Editing a nanobody against a helix-turn-helix protein

The starting design was a nanobody that lay across the helices of a DNA-binding helix-turn-helix protein from Alphaproteobacteria, with CDR2 making most of the contact. Every structure and outcome here is a computed prediction, plausible but untested by experiment.

Target sequence: MNAAQCRMARAALQLGVRELAALASVSPTTITRLERGEPLYDRTVTAIRAALEEAGVIFVDENGEGPGVRLRKG

Starting nanobody: QVQLVESGGGLVQAGGSLRLSCAASGSISSLRVMGWYRQAPGKERELVAAILLRLGGTYYADSVKGRFTISRDNAKNTVYLQMNSLKPEDTAVYYCAARGLGGPYNYWGQGTQVTVSS

Predicted starting complex, target first:
Amino acid sequence: MNAAQCRMARAALQLGVRELAALASVSPTTITRLERGEPLYDRTVTAIRAALEEAGVIFVDENGEGPGVRLRKG
Amino acid sequence: QVQLVESGGGLVQAGGSLRLSCAASGSISSLRVMGWYRQAPGKERELVAAILLRLGGTYYADSVKGRFTISRDNAKNTVYLQMNSLKPEDTAVYYCAARGLGGPYNYWGQGTQVTVSS
């Protein structure tokens, strides 16, 4: 998960930075740093990704096109 | 289909406490996120608190932090909102909301009135 995918996921879920930070148990600054492309520990990125995935995001790897996200359907 | 039923609303004096309950029924195994919204007269609906049902992460609006606590009982598929130190500004209709798989919140309760008198 990269900076652009995190921004896409938040938009799809209608979550602000503070909301995602709280749900993932990280600081709002941590989300801001991720979305600026700053390096974070792998476990921190994994925690943020896990919260977004539980909330219904599917992360799509680069495959001919750039990386993205989709919303999970039931 | 998922149905959400709120309970626990009522009239309370400022400084008092209430506990709201939201019981989920139907096809509940797909639920991932539950939360509480409120809407005061003449205002837009606002998110008050939310909880990830599997990971347990929680969110609170700044206006309720330290006073409200969201919790869940996975065995009963019920989410609670404990509201302490209530203020007249907390007066609103409180709605339970849930997200299953796919998109924003998919399910809403009918709402329960909370009235805090001074």

Numbering runs sequentially along each chain, without an antibody scheme. In CDR2, Leu52 nestled against target Leu23, Ala51 and Glu54, while Tyr59 covered target Glu19, Ala22 and Leu23. The backbone of binder residues 53 to 55 hydrogen-bonded to target Glu54. From CDR1, Arg32 and Val33 met target Glu54 and Ala55, respectively. Framework Asp62 formed a salt bridge with target Arg18, and CDR3 reached the target's C-terminal tail.

The first mutant combined p.Ile28Thr in CDR1 with p.Pro104Gly in CDR3. Once these were introduced, the nanobody became a tighter binder in the prediction, and the running best. Position 28 had no lasting contact either way, while position 104 went from grazing target Gln14 to grazing Leu13. Binder Arg32 also came near the similarly charged target Arg72. Glycine may have relaxed the loop, but the contacts do not explain the gain.

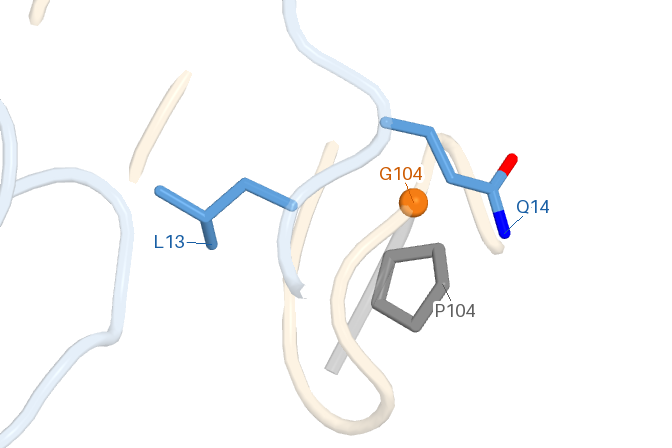
The p.Pro104Gly edit, with the old residue in gray, the new in orange, and target Leu13 and Gln14 in blue. These views use one predicted model apiece and draw its polar contacts as dashes; a bond that most other predictions lack is treated as absent in the text.

So here was the deal with the CDR2 mutant p.Ala50Gly plus p.Thr58Leu: it was predicted to bind far worse, and was dropped. Both original residues had lightly touched target Leu23, and the mutant had no reliable placement. Lost packing at 50 or added bulk at 58 could have been responsible.

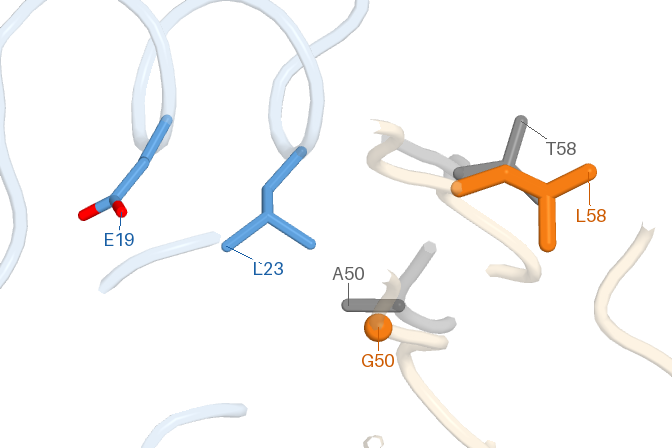
The p.Thr58Leu and p.Ala50Gly edits beside target Glu19 and Leu23.

With p.Tyr59Lys in CDR2 and p.Gly103Val in CDR3, predicted binding trailed far behind the running best. Tyr59 had by now spread across target Arg18, Glu19, Ala22 and Leu23, and Gly103 had skimmed target residues 12 to 14 and Leu71. No convincing complex remained. Lysine lacks tyrosine's broad ring, though the valine may also have interfered.

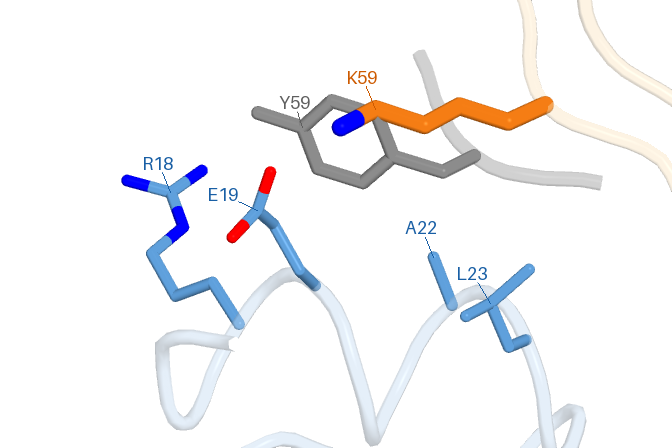
The p.Tyr59Lys edit with target Arg18, Glu19, Ala22 and Leu23.

Versus the running best, the CDR1 mutant p.Arg32Ser was predicted to be about as good a binder, and was not kept. Arginine had leaned on target Glu54, close to the positive Arg72. Serine met target Ala55 instead, and binder Arg99 picked up target Leu15. These gains and losses may have cancelled.

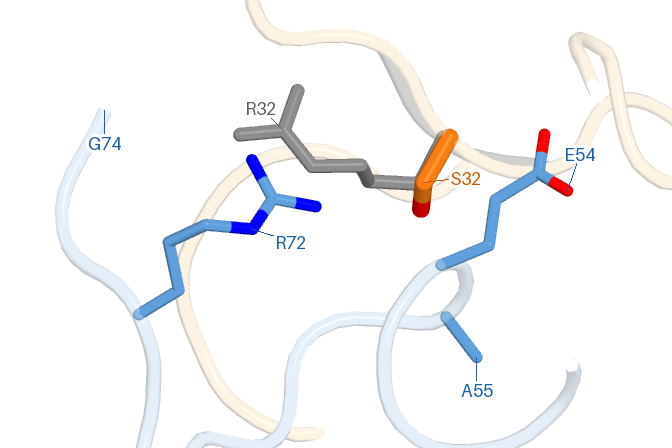
The p.Arg32Ser edit with target Glu54, Ala55, Arg72 and Gly74.

Carrying p.Leu53Ile and p.Leu55Ala in CDR2, the binder was expected to attach much less firmly. Both leucines had bonded to target Glu54 through their backbones, and Leu55 had also rested against target Ala50 and Glu54. The mutant found no clear seat, perhaps because alanine offered less surface or branched isoleucine disturbed the loop.

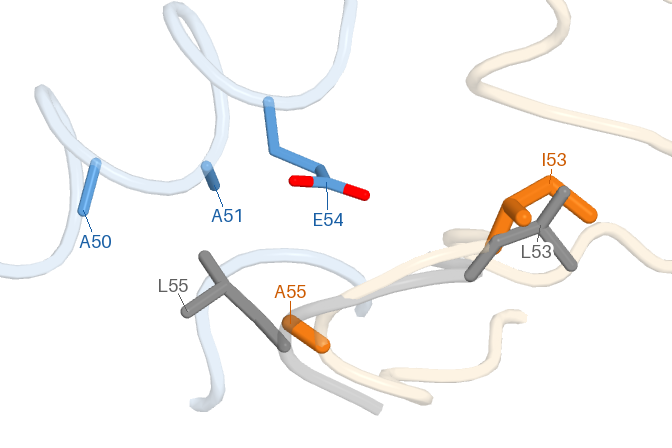
The p.Leu55Ala and p.Leu53Ile edits near target Ala50, Ala51 and Glu54.

Once p.Arg54Lys in CDR2 and p.Tyr105Leu in CDR3 were introduced, modelled binding was neither tighter nor weaker, so the running best stood. Lysine preserved the packing and backbone hydrogen bond with target Glu54, suggesting that neither required arginine. Position 105 lost a faint touch on target Glu19, binder Tyr59 left target Arg18, and binder Leu101 left target Lys73.

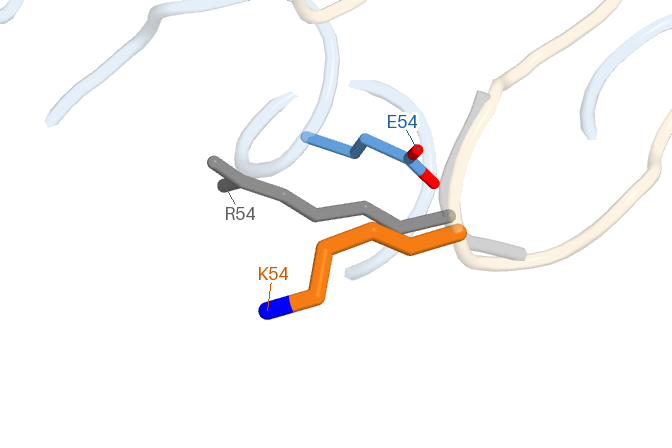
The p.Arg54Lys edit beside target Glu54.

Here was the deal with p.Gly103Leu in CDR3: the mutant was predicted to bind worse. Glycine had brushed target Ala12, Leu13, Gln14 and Leu71, whereas leucine held no consistent contact. Having no side chain probably let this part of the loop approach the target.

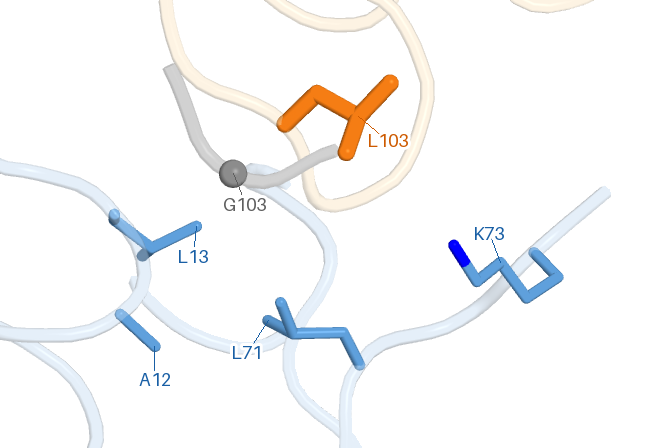
The p.Gly103Leu edit with target Ala12, Leu13, Leu71 and Lys73.

Computed binding by the CDR2 mutant p.Leu52Tyr fell far short of the running best. Leucine had fitted among target Leu23, Ala51 and Glu54, and with tyrosine the binder's position became uncertain. The larger, rigid ring with its polar tip likely suited this compact, mostly hydrophobic patch poorly.

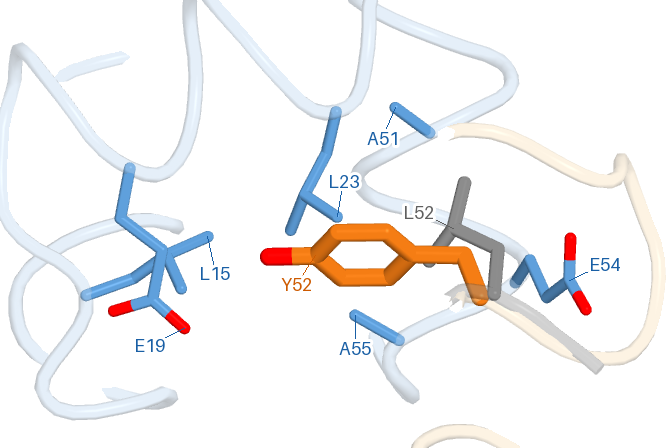
The p.Leu52Tyr edit overlaid on the earlier pose, near target Leu23, Ala51, Glu54 and Ala55.

Versus the running best, a mutant pairing p.Leu52Tyr with p.Tyr59Thr was a much weaker binder in the prediction. Both original CDR2 residues had pressed on target Leu23, and no dependable arrangement emerged without them. Since p.Leu52Tyr had done as much alone, this said little about threonine.

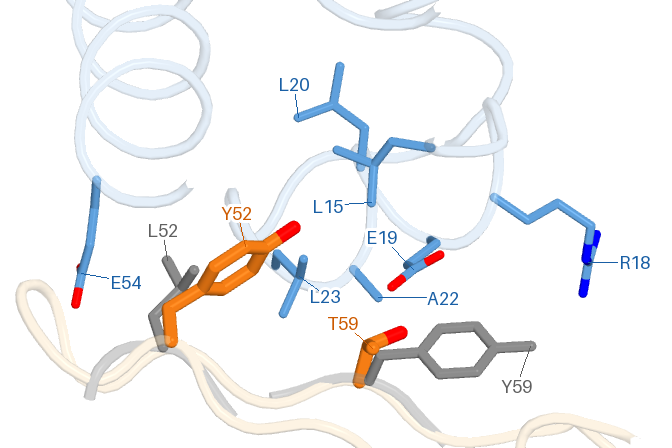
The p.Tyr59Thr and p.Leu52Tyr edits overlaid on the earlier pose, near target Arg18, Glu19, Leu23 and Glu54.

Carrying p.Leu53Val in CDR2 and p.Gly102Asp in CDR3, the binder was expected to attach less firmly. Valine retained the backbone bond to target Glu54. Glycine had grazed target Leu71, and aspartate grazed Ala12 as well. A charge beside these nonpolar residues may have been costly, although neither edit was tested alone.

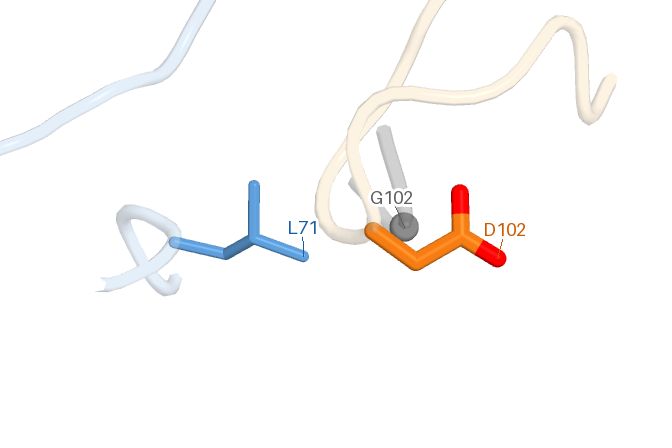
The p.Gly102Asp edit beside target Leu71.

Once p.Leu52Ile and p.Thr58Asp entered CDR2, predicted binding became far weaker. Leu52's fit around target Leu23, Ala51 and Glu54 and Thr58's light touch on target Ala22 and Leu23 gave way to an ill-defined complex. Either isoleucine's different branching or aspartate's charge might have disrupted this greasy patch.

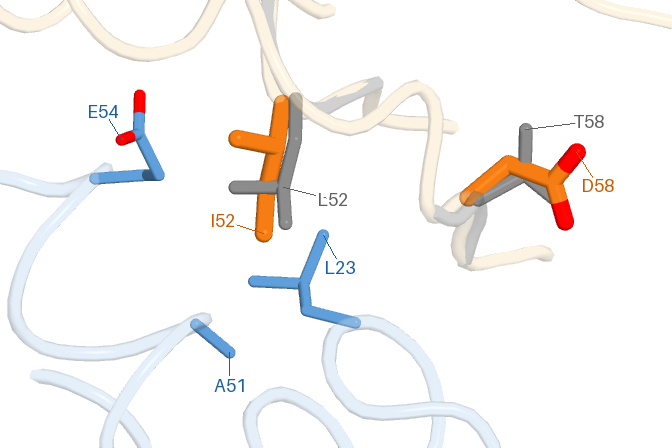
The p.Leu52Ile and p.Thr58Asp edits with target Leu23, Ala51 and Glu54.

The deal with p.Tyr59Arg in CDR2 plus p.Leu101Arg in CDR3 was that modelled binding got far worse. Tyr59 had lain along the helix carrying target Glu19, and Leu101 against target Lys73 and Gly74. The mutant could not be placed reliably, possibly because the arginines faced positive charges at target Arg18 and Lys73.

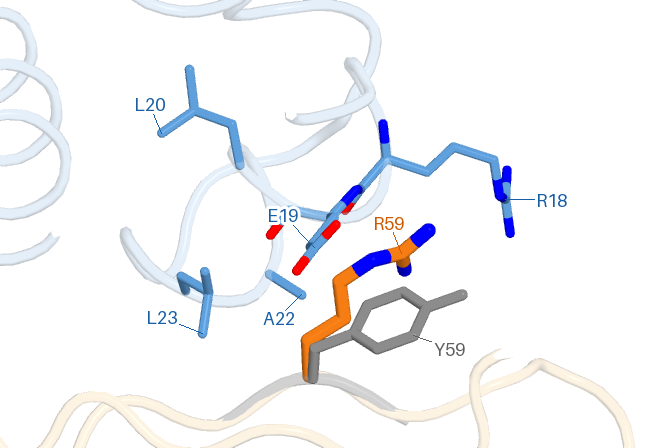
The p.Tyr59Arg edit overlaid on the earlier pose, with target Arg18, Glu19, Ala22 and Leu23.

With p.Arg32Lys in CDR1 and p.Gly103Ile in CDR3, predicted binding trailed that of the running best. Lysine kept contact with target Glu54 and added Ala55, while isoleucine settled against target Gln14 and Leu71, which glycine had only skimmed. The added contacts do not explain the loss, but it fitted the earlier hint that position 103 disfavored bulk.

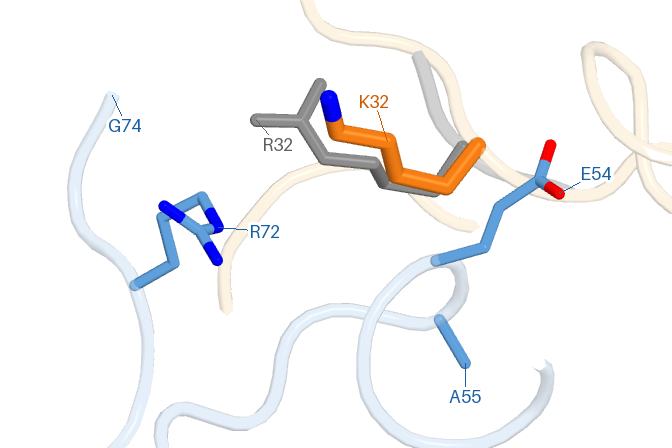
The p.Arg32Lys edit with target Glu54, Ala55, Arg72 and Gly74.

Versus the running best, the mutant with p.Tyr59Arg in CDR2 and p.Tyr105Phe in CDR3 was predicted to be much the weaker binder. It had no trustworthy binding geometry. Tyr105 had merely brushed target Glu19 and had earlier tolerated leucine, so losing Tyr59's ring from the target helix was the likelier cause.

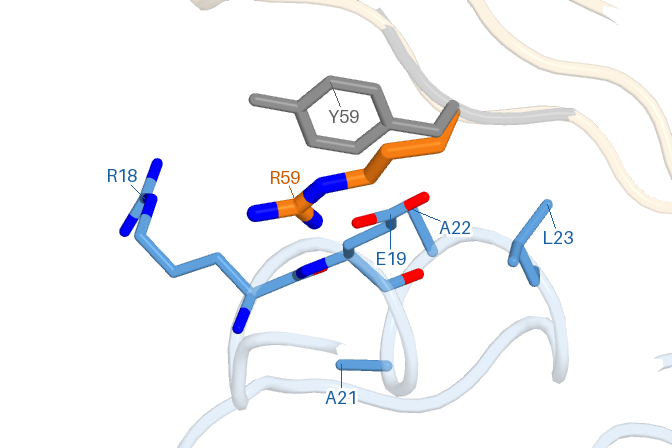
The p.Tyr59Arg edit overlaid on the earlier pose, near target Arg18, Glu19, Ala21, Ala22 and Leu23.

Carrying p.Ala50Val in CDR2, the binder was expected to attach more firmly, and it became the running best. Alanine had scarcely reached target Leu23, but valine packed against it. The extra methyl groups probably filled a hydrophobic gap, outweighing a lost contact between framework Leu47 and target Glu19.

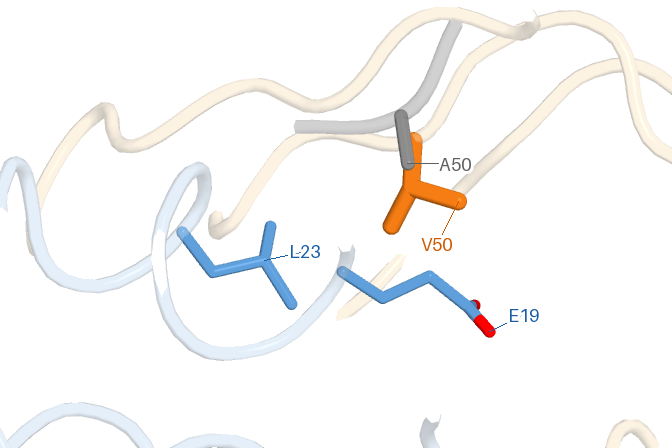
The p.Ala50Val edit beside target Glu19 and Leu23.

Once p.Thr58Trp in CDR2 and p.Gly104Tyr in CDR3 were added to that design, computed binding became far weaker. Thr58 had just reached target Ala22 and Leu23, and Gly104 target Gln14. The mutant lacked a well-defined position, and either large ring could have crowded the interface.

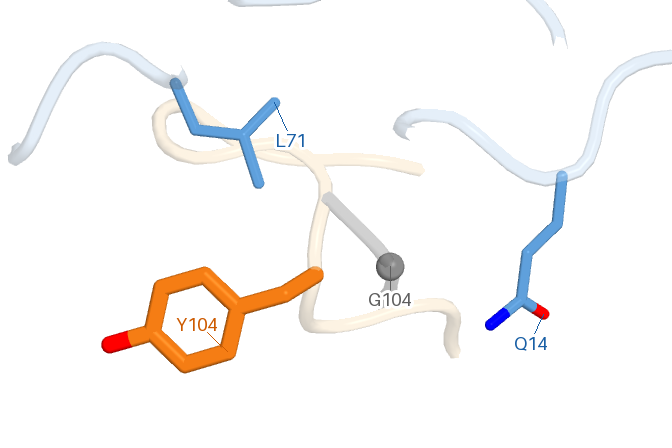
The p.Gly104Tyr edit with target Gln14 and Leu71.

So here was the deal with p.Val33Ser in CDR1: it was predicted to bind far worse. Valine had sat against target Ala55, and with serine no credible complex emerged. A smaller, polar side chain presumably could not replace that hydrophobic contact.

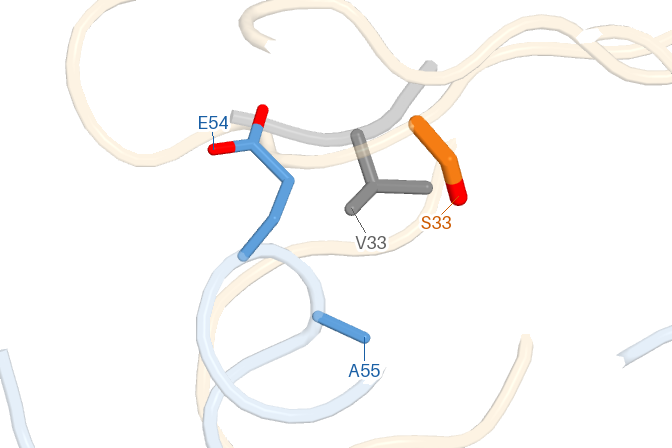
The p.Val33Ser edit beside target Glu54 and Ala55.

With p.Arg54Glu in CDR2 and p.Leu101Tyr in CDR3, predicted binding far surpassed that of the running best, and both edits were kept. The binder's new glutamate maintained the packing and backbone bond with target Glu54 despite their like charges. Leu101 had rested on target Lys73, whereas tyrosine only brushed Arg72 and Gly74. These contacts do not account for so large a gain, and neither edit can be credited alone.

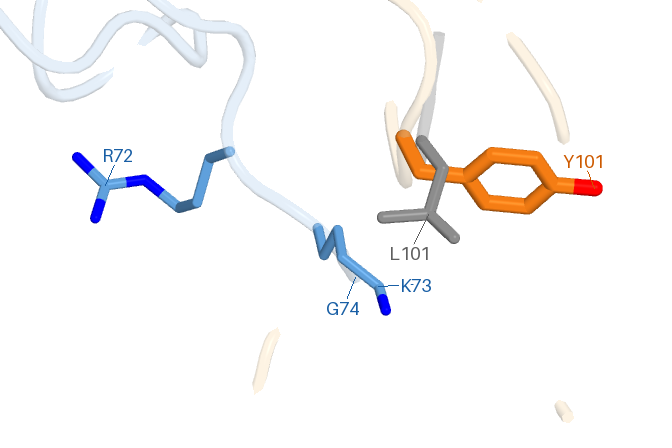
The p.Leu101Tyr edit with target Arg72, Lys73 and Gly74.

That mutant was the best overall, with far better predicted binding than the start and a confidently modelled interface. It carried p.Ile28Thr, p.Ala50Val, p.Arg54Glu, p.Leu101Tyr and p.Pro104Gly.

Its sequence: QVQLVESGGGLVQAGGSLRLSCAASGSTSSLRVMGWYRQAPGKERELVAVILLELGGTYYADSVKGRFTISRDNAKNTVYLQMNSLKPEDTAVYYCAARGYGGGYNYWGQGTQVTVSS

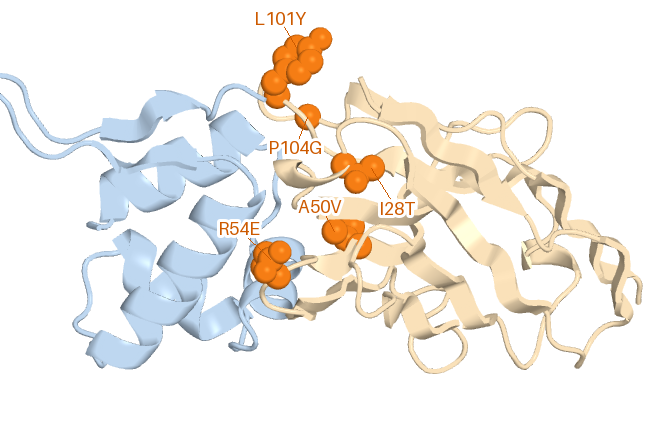
The whole final complex, with the target in pale blue, the binder in pale orange and side chains that differ from the start as orange spheres.

For this target, the predictions favored a binder with snug hydrophobic side chains: Val50 and Leu52 against target Leu23, Val33 against target Ala55, and Leu55 against target Ala50. They also favored keeping aromatic Tyr59 along the helix from target Arg18 to Leu23, though it was only ever edited alongside other positions. Polar contacts ran from the backbone of binder residues 53 to 55 to target Glu54, from binder Asp62 to target Arg18, and from binder Arg99 to the backbone of target Leu13.

Binder positions 32, 54 and 105 appeared more forgiving, while 103 did best as glycine. The predictions argued against tyrosine at 52 and serine at 33 and, less certainly because the edits were paired, against positive charge at 59, aspartate at 102, and bulk or charge at 58.